# A nanobody against enamine deaminase RidA

The target is bacterial enamine deaminase RidA.

Target sequence: MASKRQVVNIPGLAHRAPIPNGAKIGNMVFSSAISGRDTETDKLPEEPDRQAEALFRNIRTFMKNAGATPDNIAHMTVFLKEEKLRDSINKEWVKMFPDEKDRPARHAVTGELRGGMLFQIELIAVL

Starting nanobody, numbered sequentially along the chain: DVQLVESGGGLVQPGGSLRLSCAASESIFGFSRMAWYRQGPGEQRELVAVITRGGFALYADSVKGRFTISRDNAKNMVYLLMSNLRPEDTAVYYCNRLFSGPWGQGTQVTVSS

Folding the sequences together gives this model.
């Protein structure tokens, strides 16, 4: 019998590896790395602000398909290709979480990202 | 892939404490989330605790308030401090990256009088 996990996916954003976009275990939701690929154009925007916009759109889709909203997000790990790119994430962050007293925890890490990816996000949510 | 080896299990009385250790064969610096799982006799493996690279932790309801997950990235170690142990905590405990296999041998924890 399969585990208690329920797979959560973003249509058009499949990983190359054999992993889902995330999983739901009871009231806990965990994403894999979510990228800023635009699922409508099937392209990874080259401009940081546009890639960050697509990334946060993908997060909203992920949360919807998990049966939740961004309000359920408890923590995000943000992977940045380089430190200056944080500004593009911050723009989308304040749009999604406009109340400074009601934001998830966040941790940013710089490192290598494949292809044209400037960002990836892994999130944890509690329903 | 990284090799992860669990240790620190044993026989303990109800109410007792144990600290489990998980040693990585190489740096866990690239791992965003590490987890402890357990599998009791005749049961499915269940997620017990998760810790992000930066130290944010989340626990299953059954262990919340009694268990503490931690990590030492410099030493390639992940820990599970178990306090106020109950017979229901009897299981083989496994560490791994979240959503990863294959599994190691685990470390047995037995809670009985």
């Amino acid at each position: 019998m399969a585990s208690k996990r329920q797979v959560v996916n973003i249509p058009g954003l499949a990983h190359r590896a054999p992993i889902p976009n995330g999983a739901k275990i009871g009231n806990m939701v965990f994403s894999s790395a979510i990228s800023g690929r635009d699922t409508e154009t099937d392209k990874l925007p080259e401009e940081p602000d546009r890639q960050a916009e697509a990334l946060f759109r993908n997060i909203r889709t992920f949360m919807k398909n998990a049966g939740a909203t961004p309000d359920n997000i408890a923590h995000m790990t943000v992977f940045l290709k380089e430190e200056k790119l944080r500004d593009s994430i911050n723009k989308e962050w304040v749009k999604m979480f406009p109340d400074e007293k009601d934001r998830p925890a966040r941790h940013a890490v710089t490192g290598e990202l494949r292809g044209g990816m400037l960002f990836q996000i892994e999130l944890i949510a509690v329903l | 892939d990284v090799q992860l080896v669990e240790s620190g299990g044993g026989l303990v009385q109800p109410g007792g404490s144990l600290r489990l250790s998980c040693a990585a064969s190489e740096s866990i610096f690239g791992f965003s989330r590490m987890a402890w799982y357990r599998q009791g006799p005749g049961e499915q493996r269940e997620l017990v605790a998760v810790i992000t690279r930066g130290g944010f932790a989340l626990y299953a309801d059954s262990v919340k308030g009694r268990f503490t997950i931690s990590r030492d990235n410099a030493k390639n170690m992940v820990y599970l401090l178990m306090s106020n142990l109950r017979p229901e905590d009897t299981a083989v405990y496994y560490c791994n990256r979240l959503f990863s296999g294959p599994w190691g041998q685990g470390t047995q924890v037995t809670v009985s009088s």

All structures and binding outcomes here are computed predictions, with no affinity measurements behind them.

## CDR1 and the target's Glu122

The first variant changes Arg33 to Tyr in the binder's CDR1, which pushes predicted binding downward. Arg33 forms a salt bridge with target Glu122 and a hydrogen bond to the backbone of target Ser31. With tyrosine, the complex cannot be modelled reliably, so in this setting the ring apparently fails to compensate for the lost charge pair. The starting design remains the baseline.

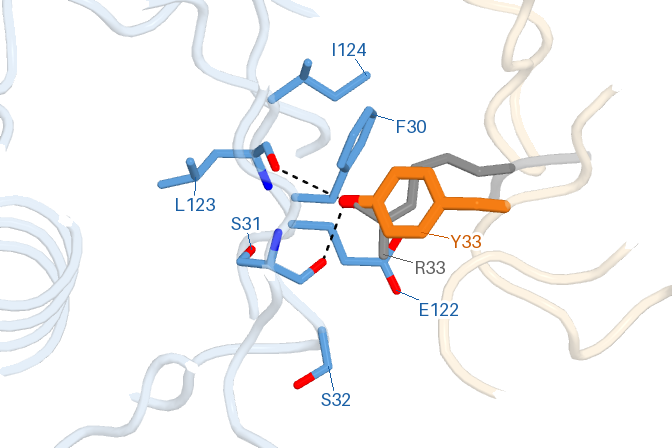
Arg33 to Tyr near target Ser31 and Glu122, with the old side chain gray, the new one orange and target residues blue. Only one of the repeated predictions is pictured each time, with dashes for its possible hydrogen bonds; the text counts only contacts that most of the models share.

Changing Phe29 to Ser, also in CDR1, improves predicted engagement of the target. Neither side chain touches RidA consistently, so the contacts do not explain the gain. Ser29 joins the baseline.

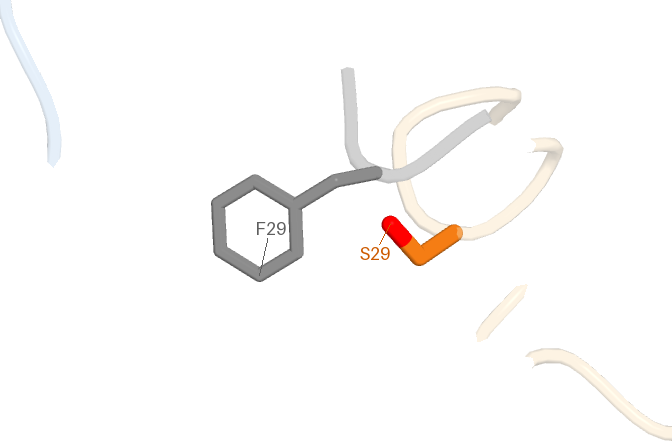
Phe29 to Ser, with no target residue close enough to draw.

## CDR2, CDR3 and the target's strands

With Leu58 changed to Val in CDR2, the binder is predicted to outperform the baseline. Leucine rests against target Met28, Phe30 and Val126; valine keeps Met28 and Phe30 but trades Val126 for Ile124. Meanwhile, binder Gln44 loses a hydrogen bond to target Ser3, and binder Phe56 leaves Ile124. The shorter side chain may simply fit this hydrophobic patch better. Val58 is carried forward.

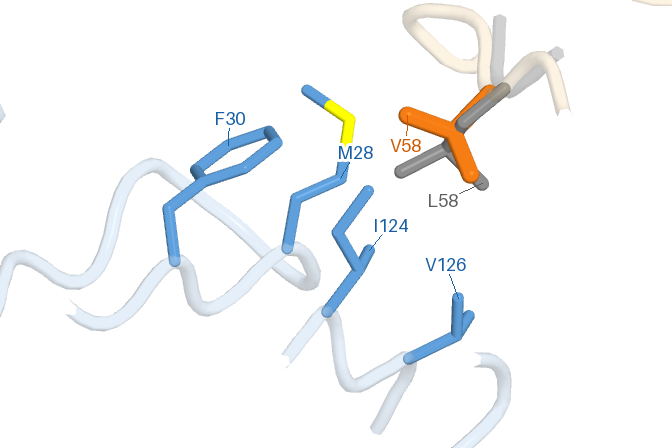
Leu58 to Val beside target Met28, Phe30, Ile124 and Val126.

After Arg33 to Ile, Thr52 to Leu and Val58 to Tyr, the modelled interface is far less stable, and no dependable binding geometry emerges. The variant removes the salt bridge, enlarges the CDR2 residue lying against target His75 and puts a bulky ring in valine's place. Any of these could be responsible, and none is kept.

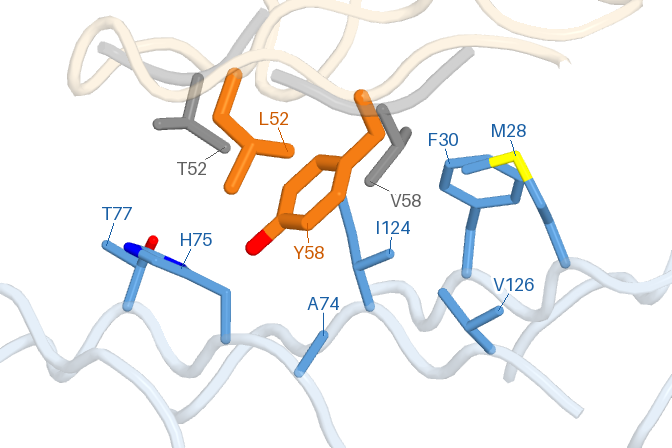
Val58 to Tyr and Thr52 to Leu near target Met28, Phe30, His75 and Ile124.

Combining Ser29 to Phe, Val58 to Leu and Phe99 to Leu lowers predicted binding. In CDR3, Phe99 spans target Arg5, Ala23, Ile25 and Phe30, whereas leucine reaches only Phe30. Leu58 meets just Ile124 and Val126, binder Arg33 picks up Ile124, and Phe29 stays clear of the target. Losing the broad ring may hurt, but the variant also undoes both earlier gains. The baseline stands.

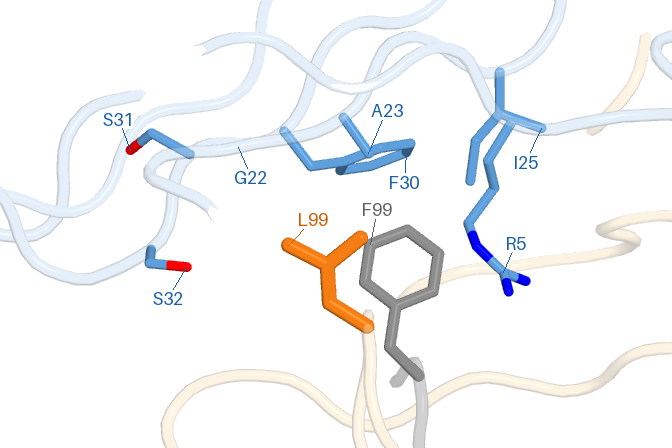
Phe99 to Leu near target Arg5, Ala23, Ile25 and Phe30.

The outcome of Arg33 to Phe, Thr52 to His and Gly54 to Ala is a large predicted loss. In the baseline, Arg33 pairs with target Glu122, Thr52 meets His75, and Gly54 in CDR2 grazes His107. The variant has no trustworthy placement on RidA. Phenylalanine cannot supply arginine's polar bonds, and histidine may crowd its site, but these effects cannot be separated. All three mutations are dropped.

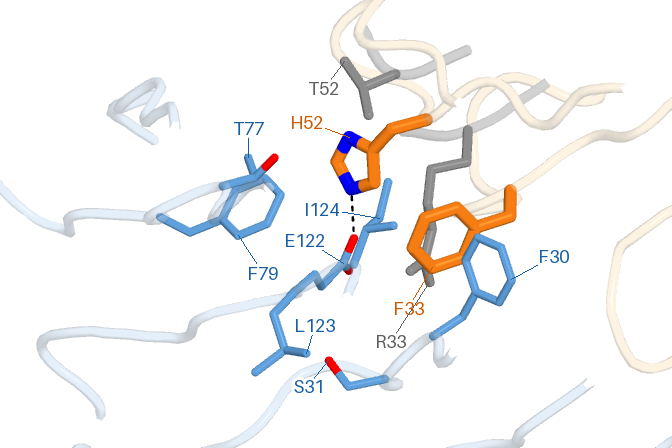
Arg33 to Phe and Thr52 to His near target Ser31, Thr77, Glu122 and Ile124.

A binder carrying Ser32 to Ala, Phe56 to Leu and Leu98 to Ile is predicted to fall far below the baseline, and its position on the target is uncertain. Alanine lacks the hydroxyl that CDR1's Ser32 offers target Glu122. Leucine replaces the CDR2 ring covering target Ala74, His75 and Ala105, and isoleucine reshapes the CDR3 side chain touching Phe30. These conservative-looking mutations may add up, and none is retained.

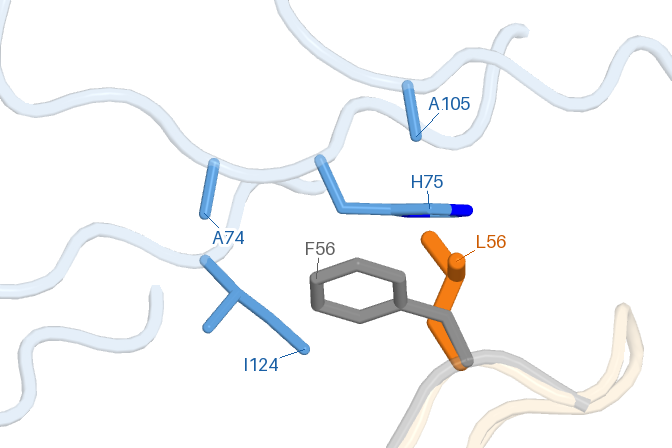
Phe56 to Leu, with the variant laid onto the earlier design's pose, near target Ala74, His75, Ala105 and Ile124.

With binder Ser32 to Asn, Arg33 to Asn and Phe99 to Val, the interface is plausibly less stable in the model. Asn32 hydrogen-bonds to target Thr77 as well as Glu122. However, Asn33 gives up the salt bridge and backbone bond, only brushing Phe30 and Ile124, while Val99 has no lasting hold on RidA. The losses seem to outweigh the added bond, and the baseline stays.

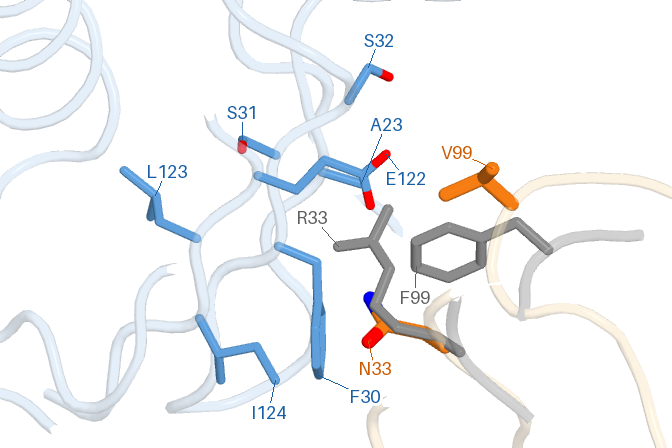
Arg33 to Asn and Phe99 to Val near target Ala23, Phe30, Ser31 and Glu122.

## Around the target's His75, His107 and Met28

Changing Gly54 to Pro pushes predicted binding downward. Proline sits against target His107, which glycine only skims, but binder Phe56 loses target Ala105. Proline's ring restricts the backbone and may shift the CDR2 loop unfavorably. Glycine is kept.

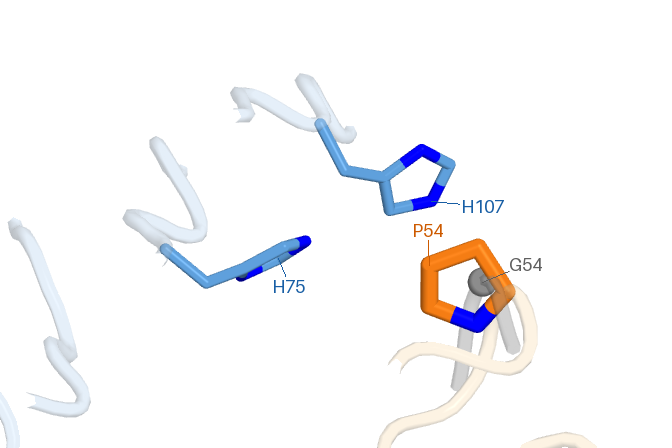
Gly54 to Pro beside target His75 and His107.

Thr52 to Asn, on its own, weakens predicted engagement. The amide hydrogen-bonds to target His75, which threonine merely leans against. Binder Arg33 also gains target Phe30 and a bond to the Leu123 backbone, and binder Val58 reaches Val126. These added contacts do not explain the decline, and the baseline is unchanged.

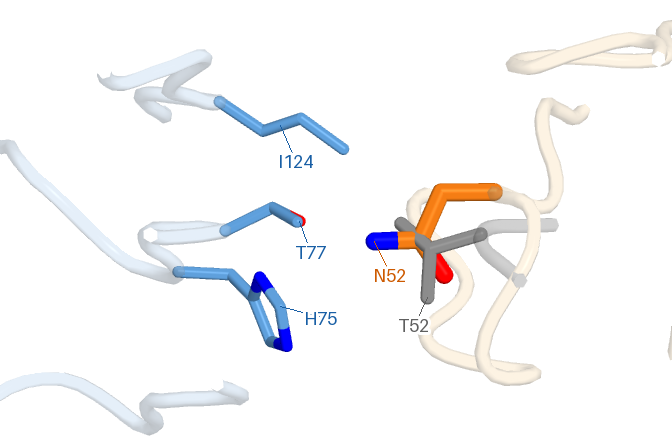
Thr52 to Asn near target His75, Thr77 and Ile124.

With Arg33 to Lys, Tyr59 to Val and Phe99 to Leu, the binder is predicted to do far worse than the baseline, and no reliable complex is obtained. Lysine keeps the charge facing target Glu122 but lacks arginine's spread of hydrogen-bond donors. Valine shrinks a CDR2 residue that only grazes target Met28, and leucine again removes the CDR3 ring. The cause is unresolved, and the variant is set aside.

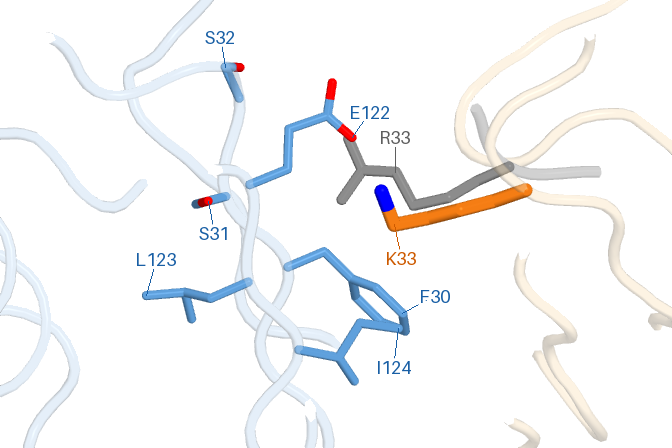
Arg33 to Lys near target Phe30, Ser31 and Glu122.

After Tyr59 to Trp, the modelled interface is about as stable as before. Both rings make only glancing contact with target Met28, so the extra aromatic surface probably has little to cover. Tyrosine stays.

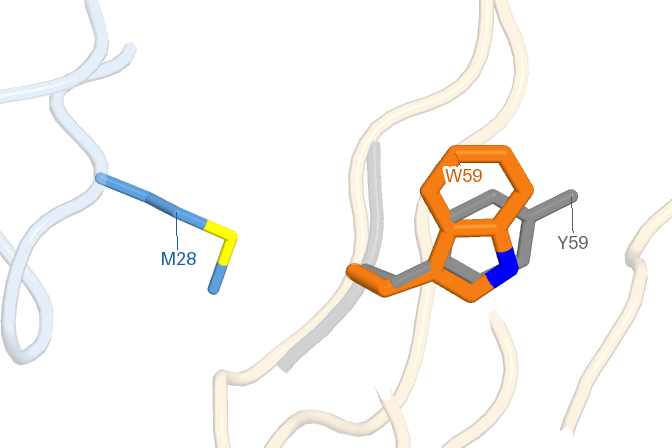
Tyr59 to Trp beside target Met28.

## Where CDR1 and CDR2 meet the target

Together, Arg33 to Tyr, Thr52 to Asn and Gly54 to Ala push predicted binding sharply upward. Tyr33 lies against target Phe30 and Ile124 and hydrogen-bonds to the backbones of Ser31 and Leu123. Asn52 bonds to target His75 and touches Ile124, while Ala54 settles against His107. Binder Arg53 now contacts target Phe79 and takes over the salt bridge to Glu122. In CDR3, Leu98 gains target Ile25, while Phe99 loses Ile25 and Arg5.

Tyr33 and Asn52 were each unfavorable as single mutations, and Ala54 has not been tried alone, so no one mutation earns the credit. A reasonable inference is that tyrosine becomes useful once Arg53 can supply the charge that Arg33 provided. This variant becomes the baseline.

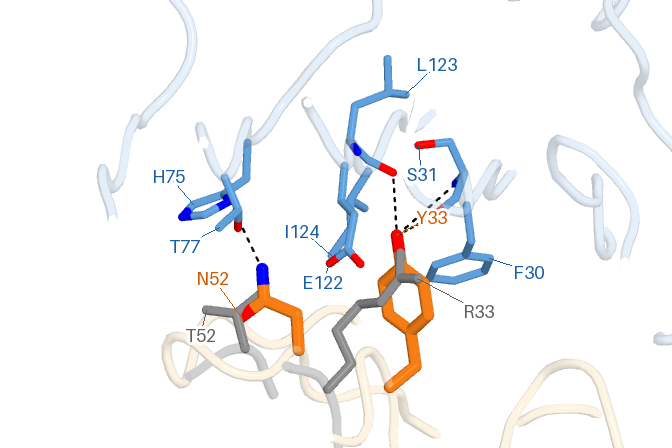
Arg33 to Tyr and Thr52 to Asn among target Phe30, Ser31, His75, Glu122, Leu123 and Ile124.

Changing binder Ser32 to Thr brings a predicted loss. Threonine keeps the hydrogen bond to target Glu122 and also presses against that residue. Its extra methyl group may crowd a polar site, though the contacts alone do not show this. Serine is retained.

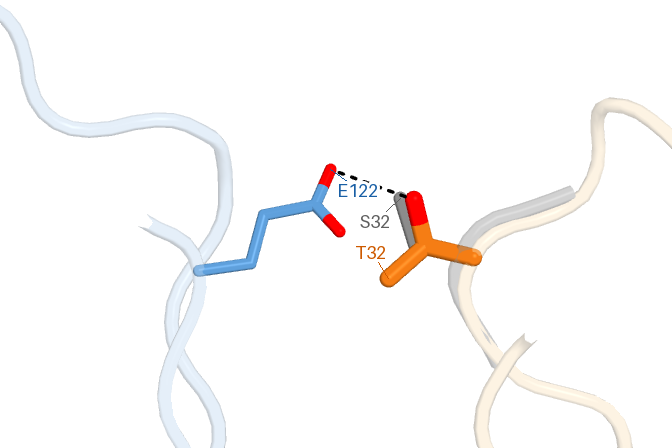
Binder Ser32 to Thr beside target Glu122.

With Phe56 changed to Asn, the binder is predicted to underperform the baseline by a wide margin. Phe56 covers target Ala74 and His75; without it, the model finds no convincing way to seat the nanobody. A small polar amide probably cannot replace that hydrophobic cover, and the earlier variant containing Leu56 is consistent with a need for the ring. Phe56 stays.

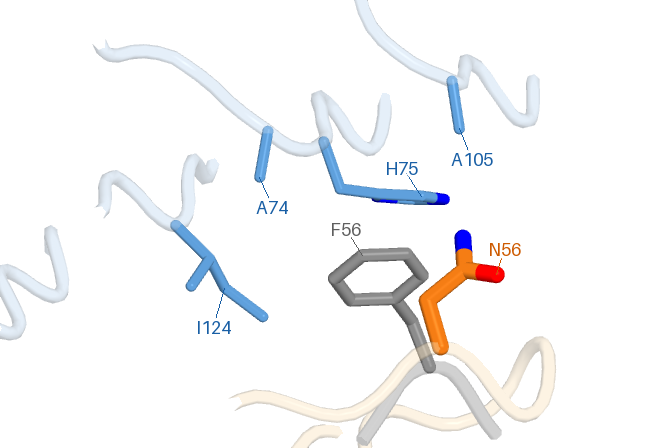
Phe56 to Asn near target Ala74, His75, Ala105 and Ile124.

After binder Gly30 to Met in CDR1, the predicted interface is about as stable as before. Neither residue makes persistent contact with RidA, which likely explains the indifference. The baseline keeps glycine.

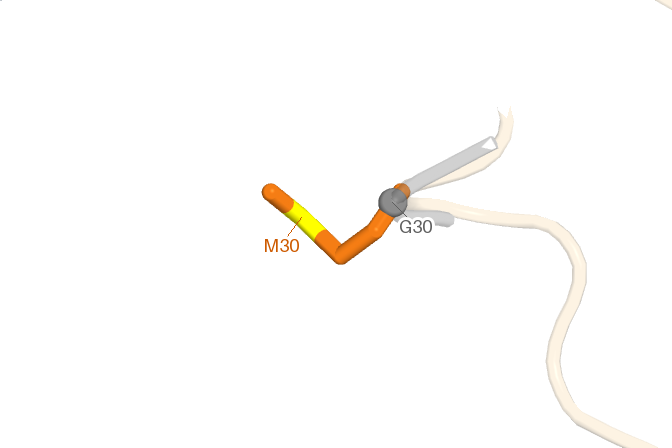
Binder Gly30 to Met, with no target residue close enough to draw.

## What RidA wants from a binder

The best design carries Phe29 to Ser, Arg33 to Tyr, Thr52 to Asn, Gly54 to Ala and Leu58 to Val. It is predicted to bind far better than the starting nanobody, with a confidently modelled interface.

Final sequence: DVQLVESGGGLVQPGGSLRLSCAASESISGFSYMAWYRQGPGEQRELVAVINRAGFAVYADSVKGRFTISRDNAKNMVYLLMSNLRPEDTAVYYCNRLFSGPWGQGTQVTVSS

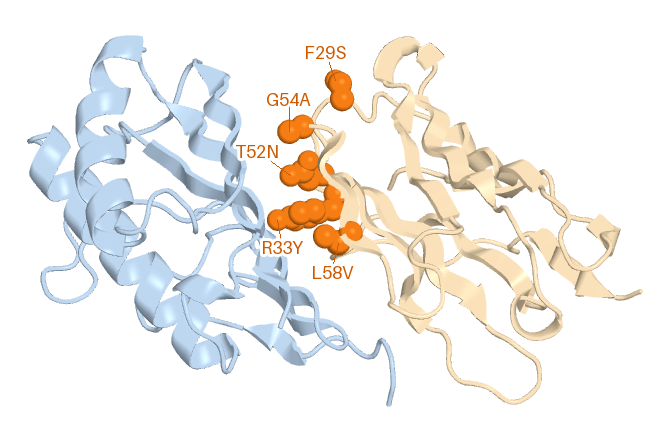
The whole final complex, with the target pale blue, the binder pale orange and side chains that differ from the start as orange spheres.

The predictions favor hydrophobic cover over the target's strands. Target Phe30 is the hub, surrounded by binder Tyr33, Leu47, Val50, Val58, Leu98 and Phe99. Compact valine is preferred to leucine at binder position 58, and phenylalanine at position 56 covers target Ala74 and His75. Every variant lacking Phe99 also fares worse, although each carries other mutations.

They also favor well-placed polar partners. Target Glu122 takes a small hydroxyl from binder Ser32 and a positive charge from Arg53. Binder Tyr33 bonds to the target's backbone, Asn52 to His75, and small Ala54 fits against His107; these three are best treated as a set.

The predictions argue against removing Arg33 without another partner for target Glu122, and against binder Thr32, Pro54 or Asn56. Adding bulk at binder positions 30 or 59, where RidA is almost or entirely out of reach, offers no expected gain.